Side-chain swaps in a minibinder against Bacteroidota prolyl-tRNA synthetase

The starting design was a 79-residue helical minibinder modelled against prolyl-tRNA synthetase from Bacteroidota, the enzyme that attaches proline to its tRNA. All structures and binding outcomes here came from computation, and none was measured.

Target sequence: MFLKIDHTIMNDKHQKVFSTLESLGISFQVIYHPPTPSVEDALLYWKDLDAVHCKNLFFRNHKGNKHYLVIFECMQQLNIHDLEQRLKQGKLSFSSPERMEKYLGLSPGSVSPFGLINDKEKHVYVFIDDKLKNAARLSFHPNENTASVSISTTDFIRFLNHMGNSYEFLTLYE

Starting binder: MSESEKKALRFILAYPPFPIFDDPILARDMLKSFLEAFGEEDGSTDEMVKDFIKLASILYGEEDASTLSEQYEIIKKER

The two are predicted to dock like this:
Amino acid sequence: MFLKIDHTIMNDKHQKVFSTLESLGISFQVIYHPPTPSVEDALLYWKDLDAVHCKNLFFRNHKGNKHYLVIFECMQQLNIHDLEQRLKQGKLSFSSPERMEKYLGLSPGSVSPFGLINDKEKHVYVFIDDKLKNAARLSFHPNENTASVSISTTDFIRFLNHMGNSYEFLTLYE
Amino acid sequence: MSESEKKALRFILAYPPFPIFDDPILARDMLKSFLEAFGEEDGSTDEMVKDFIKLASILYGEEDASTLSEQYEIIKKER
Repeated sequence: MFLKIDHTIMNDKHQKVFSTLESLGISFQVIYHPPTPSVEDALLYWKDLDAVHCKNLFFRNHKGNKHYLVIFECMQQLNIHDLEQRLKQGKLSFSSPERMEKYLGLSPGSVSPFGLINDKEKHVYVFIDDKLKNAARLSFHPNENTASVSISTTDFIRFLNHMGNSYEFLTLYE
Repeated sequence: MSESEKKALRFILAYPPFPIFDDPILARDMLKSFLEAFGEEDGSTDEMVKDFIKLASILYGEEDASTLSEQYEIIKKER
């Protein structure tokens, strides 16, 4: 059991994620760590977190009126051209921090599916790599890069259903 | 820390734990998105990218910074 929570030192982004998961009856493990911008550094801390570690990218369409959260295993390379062809929404661009704040409530924060807690209009469309169905557990940041949270894949899908955003499993790479 | 550096850092740290820059195509797209988000309004594009690459070097290392530099040269040639 790696769950170590000290409510007196938690910031409000961590607390909101944990409270939401608890209210849904979702068991989770959490590990705290320094900010880890590289996979190499993160793997050092993640060795005790038995999960598939996910990369979370937040794109907008060319027009800027549609937003997509794209989730896949961290060691894979997204075939962004295939996704662009499927969406027929022009070139996809990474969303700015201002868009992250507006649509995922991250001010500041790190992109993760738990940002959907803040998407009250259900604006964000979610694409999930189909191979993630084969993982027993998935790992994400709880909207900040100083912790990592693992939940079962089944509970991740329960979380998505509860959030109410449209989502789809796709083959995101070949 | 300058405003340009703060903007770059905020952008870079939004997508951990993965250096997107290990994929040259995504690195180029990230640079383009950064420039689009924070603009060329004052003609300081080269300085903003230098700050971005400097922070990427500090956070991820020289290989990722080199990738970003190469992709920025490609972006400049498209102008």

The binder's helix 1 lay against target P97 and M100, with backbone hydrogen bonds to target S110 and V111. In the following loop, binder Y15 sat among target L57, F58, F94, M100 and V111, while P17 and F18 reached target W46. Helix 2 covered target F94 and formed salt bridges with target K91 and R60. A script chose the swaps, applying each set to the best design so far, the current lead.

1. R10V/P17L. R10, in helix 1, had rested on target P97, and P17, in the loop, on target W46. Here the pair raised predicted binding and became the current lead. Both new residues kept the same partners. Leucine may have fitted the tryptophan ring better or freed the loop backbone, but the contacts did not reveal which swap mattered.

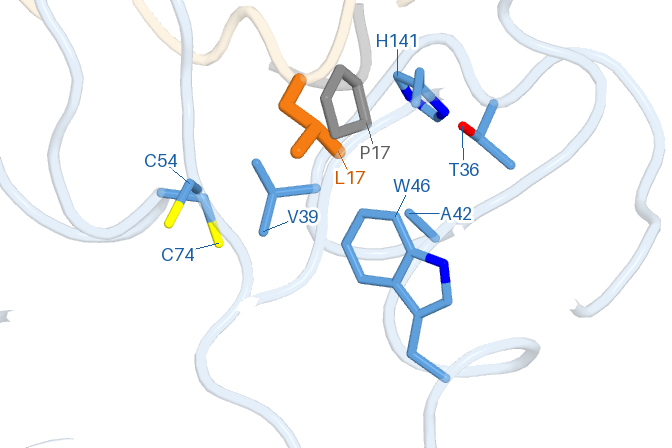
P17L near target V39, A42 and W46, with the old side chain gray, the new one orange and target residues blue. The close-ups each come from a single predicted structure, whose polar contacts are dashed; the text goes by what most predictions agree on, which may be fewer bonds.

2. L17Y/I25L/D29K/A37L. L17 had leaned on target W46. In helix 2, I25 and A37 had only grazed target I80 and S96, while D29 paired with target K91 and touched F94. Set against the current lead, this variant was predicted to bind far more weakly and was dropped. It had no reliable pose. Lysine at 29 could have repelled target K91, and tyrosine may have been too bulky at 17.

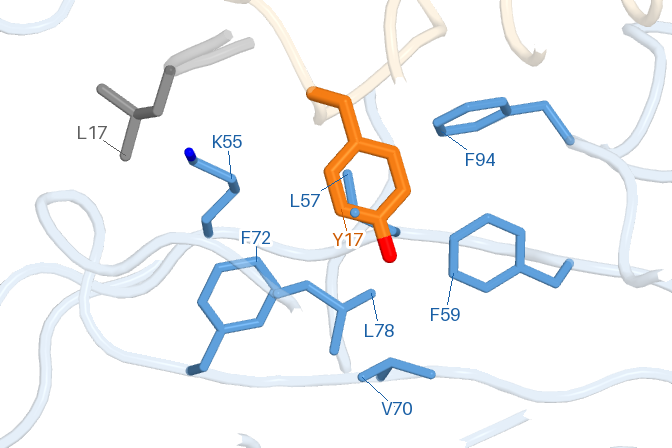
L17Y overlaid on the earlier design's pose, near target K55, L57 and F94.

3. F11L/L17R/F38I. The rings of F11 in helix 1 and F38 in helix 2 had both met target P97, and L17 had met target W46. Predicted affinity turned out much lower, with no dependable placement, so the lead stayed. Aromatic rings stack well on proline, and losing both may have hurt, as might putting arginine near target K55.

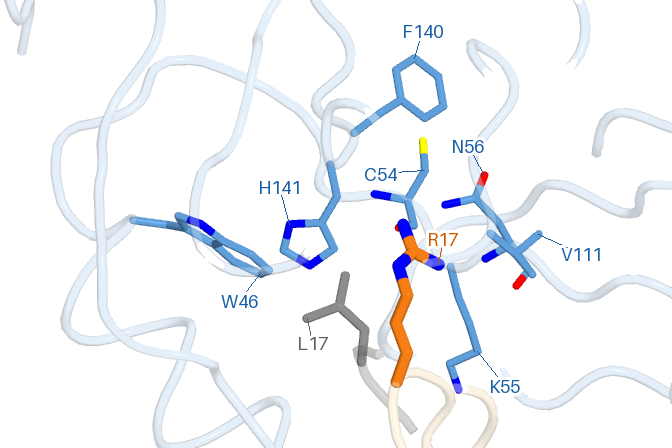
L17R overlaid on the earlier design's pose, near target W46, K55 and H141.

4. V10R/L13Q/D23N/I25E. V10 had touched target P97, and the backbone of L13, also in helix 1, had bonded to target S110. Loop residue D23 and I25 had just brushed target L78 and I80, respectively. The computed verdict was an improved binder, which took over as lead. The restored R10 reached target P97 and P108 and hydrogen-bonded to the backbone of L106. Q13 kept the backbone bond, N23 remained peripheral, and E25 hydrogen-bonded to target H81. Binder L17 also gained a backbone bond to target P37, while F18 picked up target L57 as I20 lost it. The added polar contacts plausibly helped, and arginine's return suggested that valine had not driven the earlier gain.

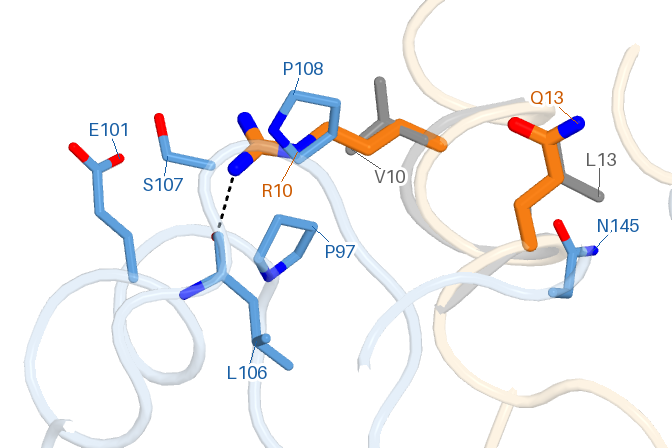
V10R and L13Q near target P97, L106, P108 and N145.

5. Q13M/P16S/F38L/L59Y. Q13 had bonded through its backbone to target S110, and loop residue P16 had nestled against target S110, H141 and N145. F38 had touched target P97, and L59, in helix 3, target P37. For this variant, predicted affinity declined, and it was set aside. M13 kept the backbone bond, and S16 hydrogen-bonded to target H141 while still touching N145. However, L38 made no lasting contact and Y59 only skimmed target T36. The new hydrogen bond apparently could not offset the lost packing and proline's rigidity.

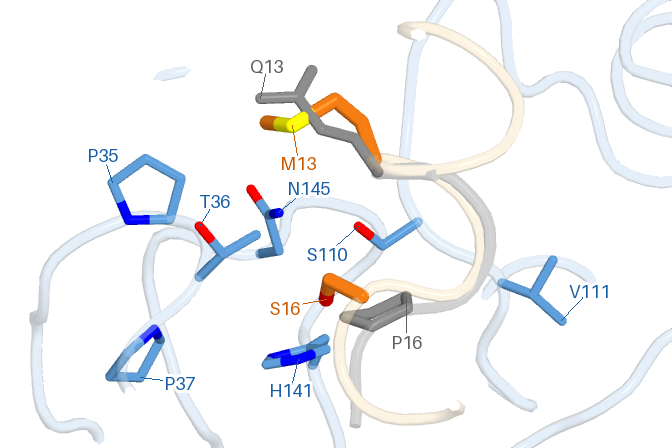
P16S and Q13M near target S110, H141 and N145.

6. P16V/L59V. P16 had sat against target S110, H141 and N145, and L59 against target P37. Here the swaps sharply lowered predicted binding and were discarded. No trustworthy pose emerged. Valine lacks both proline's backbone constraint and leucine's reach, so either change could have loosened the fit.

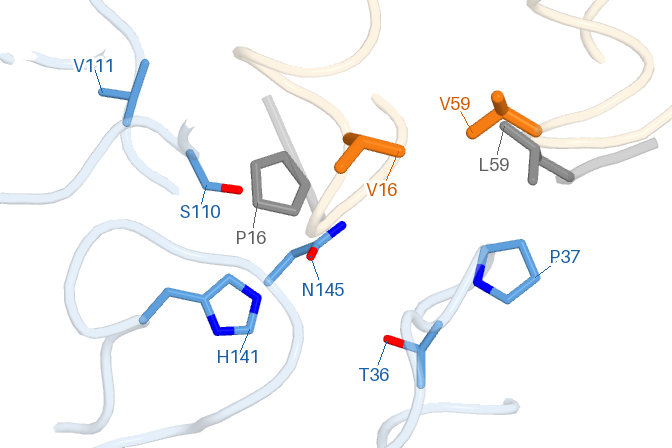
P16V and L59V near target P37, S110, H141 and N145.

7. F18E/P19D/F52Y. In the loop, F18 now lay on target L57 and F94, and P19 on target K55. F52, in helix 3, had no regular target partner. Compared with the current lead, modelled binding was far inferior, so nothing was kept. The variant could not be placed with confidence. Trading a ring on a hydrophobic patch for a carboxylate was probably costly, though F52Y might also have disturbed the binder's fold.

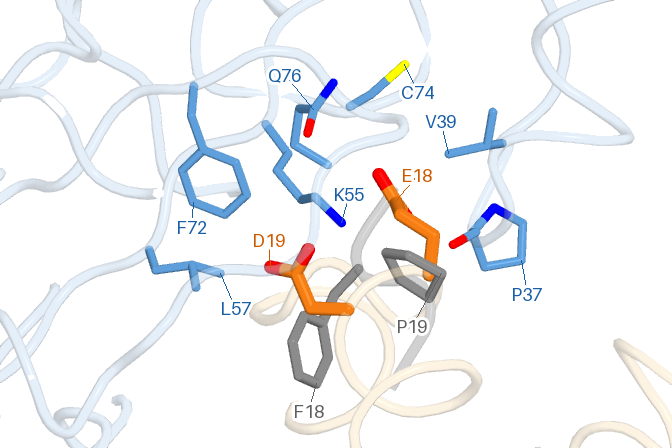
F18E and P19D overlaid on the earlier design's pose, near target V39, K55 and L57.

8. L17Y/N23T/S33Y/Y60M. L17 had touched target V39 and W46 and bonded to the backbone of P37, while N23 had grazed target Q77 and L78. S33, in helix 2, had hydrogen-bonded to the backbone of target F94, and Y60, in helix 3, had covered target P37 and S38. Expected affinity came out much lower, and the lead was unchanged. With no credible pose, I could only suspect crowding, since tyrosine is far larger than the serine tucked against target F94, and it was bulkier at 17 too.

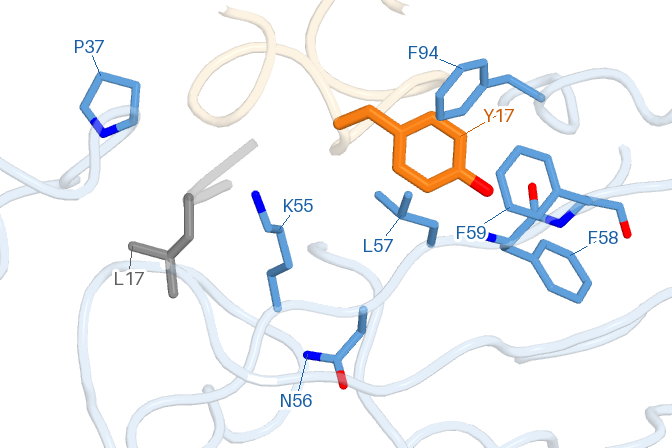
L17Y overlaid on the earlier design's pose, near target P37, K55 and L57.

9. F18D/E25D/L26G/Y60R. F18 had contacted target L57 and F94, and E25 had bonded to target H81. L26, in helix 2, had spanned target I80 and F94, and Y60 had met target P37 and S38. The prediction was a badly impaired binder with no settled pose, and it went no further. These swaps stripped hydrophobic cover from around target F94, and glycine probably weakened helix 2 as well.

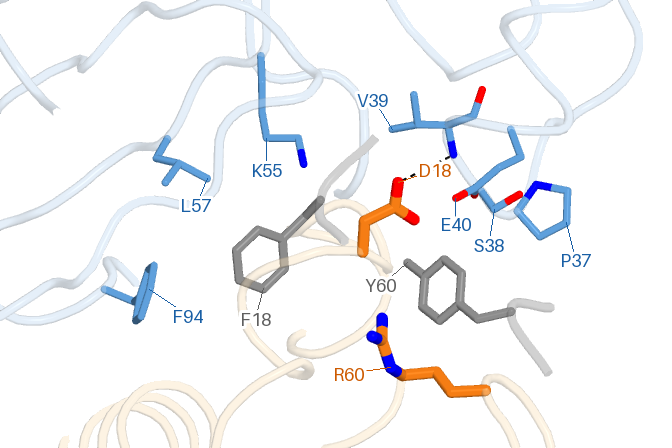
F18D and Y60R near target P37, S38, L57 and F94.

10. Y15L/Y60R. Y15 had filled the pocket formed by target L57, F58, F94, M100 and V111, hydrogen-bonding to the backbones of F58 and S95. Y60 had rested on target P37 and S38. For this pair, computed affinity fell steeply, and the lead held. No convincing pose remained. Leucine has neither tyrosine's ring nor its hydroxyl, making Y15L the likelier cause, although Y60R was never tested alone.

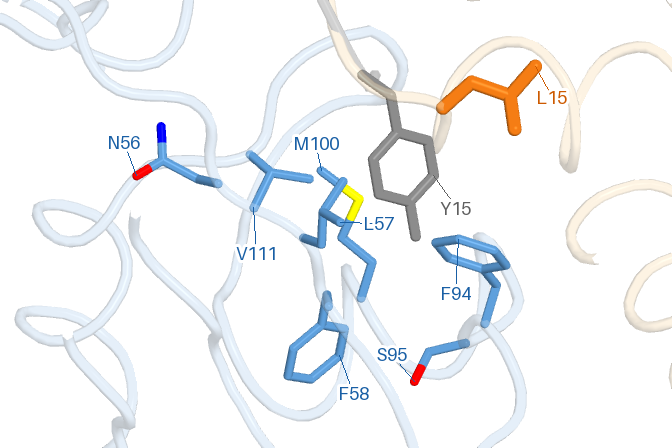
Y15L near target L57, F58, F94, S95, M100 and V111.

11. L17V/N23M. L17 had engaged target P37, V39 and W46, while N23 had lightly touched target Q77 and L78. Here the swaps greatly reduced predicted binding, left the pose uncertain and were not kept. Valine is shorter than leucine and branches next to the backbone, which may have strained the loop. Methionine could also have been a poor fit at the interface's edge.

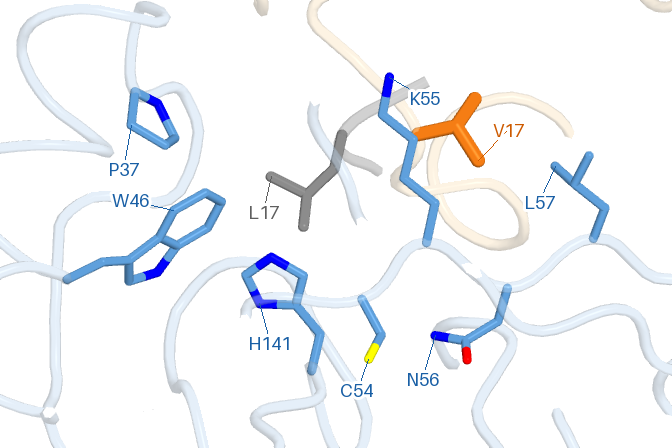
L17V near target P37, W46, K55 and H141.

12. F18E/P19D/I20S. F18 had lain on target L57 and F94, and P19 on target K55, while their loop neighbour I20 had no persistent contact. Against the current lead, predicted binding was far poorer, and the variant was dropped. As in variant 7, no pose was reliable, which pointed toward the shared acidic pair.

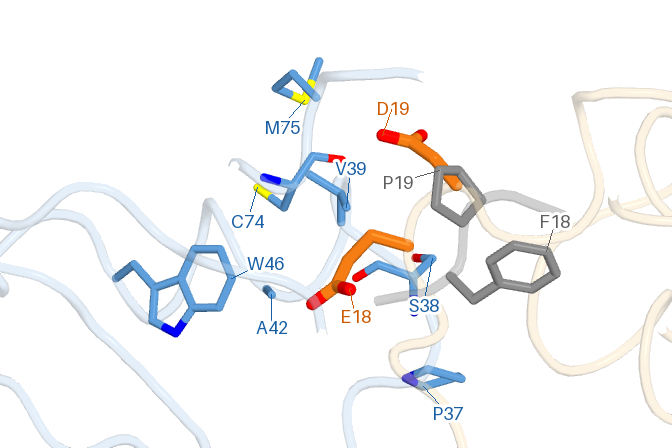
F18E and P19D overlaid on the earlier design's pose, near target S38, V39 and W46.

13. I20S/D29L/F38Y. I20 had lacked a regular partner, D29 had paired with target K91 and touched F94, and F38 had met target P97. Predicted affinity turned out higher, making this the new lead. S20 still had no steady partner, but L29 settled onto target I80 and F94, and Y38 hydrogen-bonded to target E98. Binder F11 added contacts with target F94 and S96, E25 switched from target H81 to N79, and L17 lost its backbone bond to target P37. Extra hydrophobic cover and the new hydroxyl plausibly outweighed the lost salt bridge, though no swap was isolated.

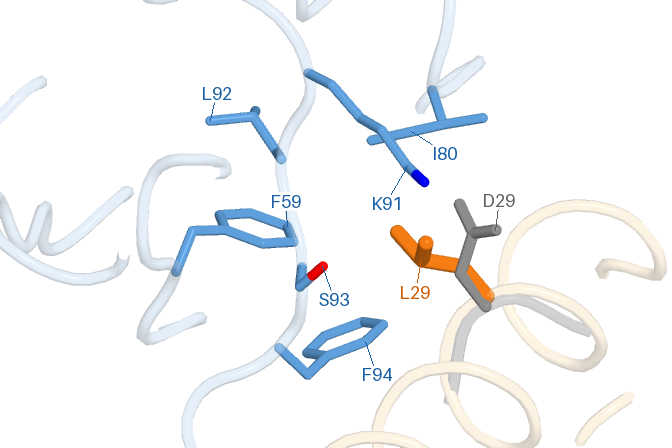
D29L near target I80, K91 and F94.

14. F11G/A14S/P16M/L17Y. F11 had covered target F94, S96 and P97. A14, in helix 1, had touched target M100 and bonded backbone to backbone with V111. P16 had met target S110, H141 and N145, and L17 had touched target V39 and W46 and bonded to K55. The modelled verdict was a much weaker binder, without a believable pose, and the lead stood. Removing the ring at 11 while remodelling the entry to the loop probably disrupted too much at once.

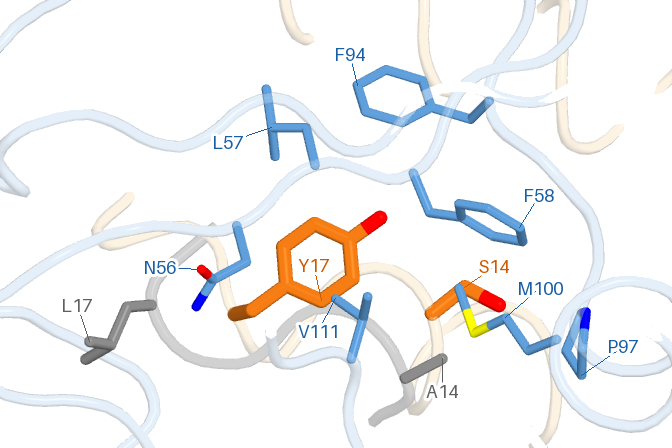
L17Y and A14S overlaid on the earlier design's pose, near target L57, F94, M100 and V111.

15. F18E/P19D. F18 had rested on target L57 and F94, while P19 no longer had a steady contact. For this variant, predicted affinity declined, so it was not adopted. This time a pose survived. E18 turned toward target S38 and V39 and hydrogen-bonded to H141, D19 touched target V39, and binder L17 lost target W46. The polar bond seemingly did not repay the lost hydrophobic packing. The sequence differed from variant 12 only by D29L/F38Y, so those swaps may have helped hold it in place.

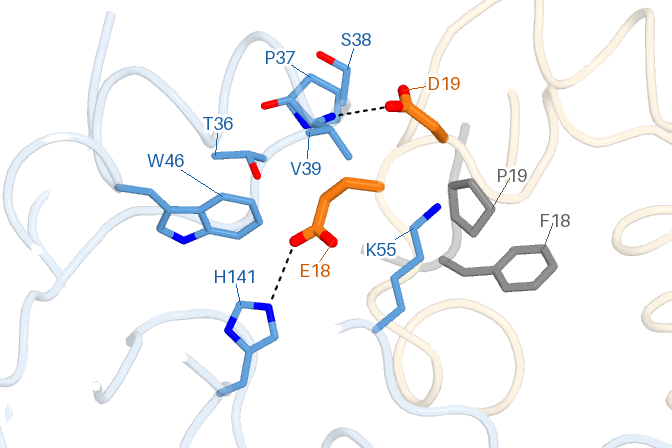
F18E and P19D near target S38, V39, W46 and H141, with the old binder overlaid on the new pose.

The best design overall was variant 13, which was predicted to bind far better than the start, with a confidently modelled interface. Its net changes were L13Q/P17L/I20S/D23N/I25E/D29L/F38Y.

Final binder: MSESEKKALRFIQAYPLFPSFDNPELARLMLKSFLEAYGEEDGSTDEMVKDFIKLASILYGEEDASTLSEQYEIIKKER

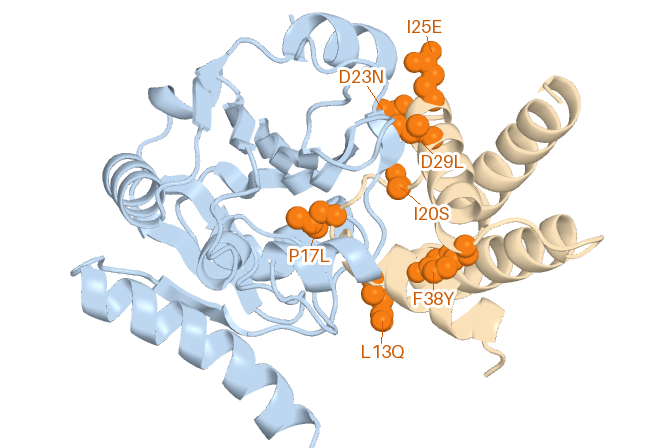
The final complex, with the target pale blue, the binder pale orange and side chains differing from the start shown as orange spheres.

The predictions favored a hydrophobic surface around target F94, L57 and I80, supplied by binder F11, F18, L26, L29 and M30, with tyrosine at 15 filling the neighbouring pocket and bonding to its backbone. They also favored small residues at binder 14 and 33, proline at 16, and leucine at 17 against target V39 and W46. At the rim, the preferred design had polar partners for target L78's backbone, N79, R60 and E98 in binder N23, E25, E36 and Y38, and kept Y60 on target P37. Position 13 worked through its backbone, and serine was tolerated at 20.

The changes to avoid, by these predictions, were acids at binder 18 and 19, loss of the rings at 11, 15, 38 or 60, replacement of P16, and tyrosine, arginine or valine at 17. Since every variant combined swaps, the evidence was firmer for these combinations than for any single residue.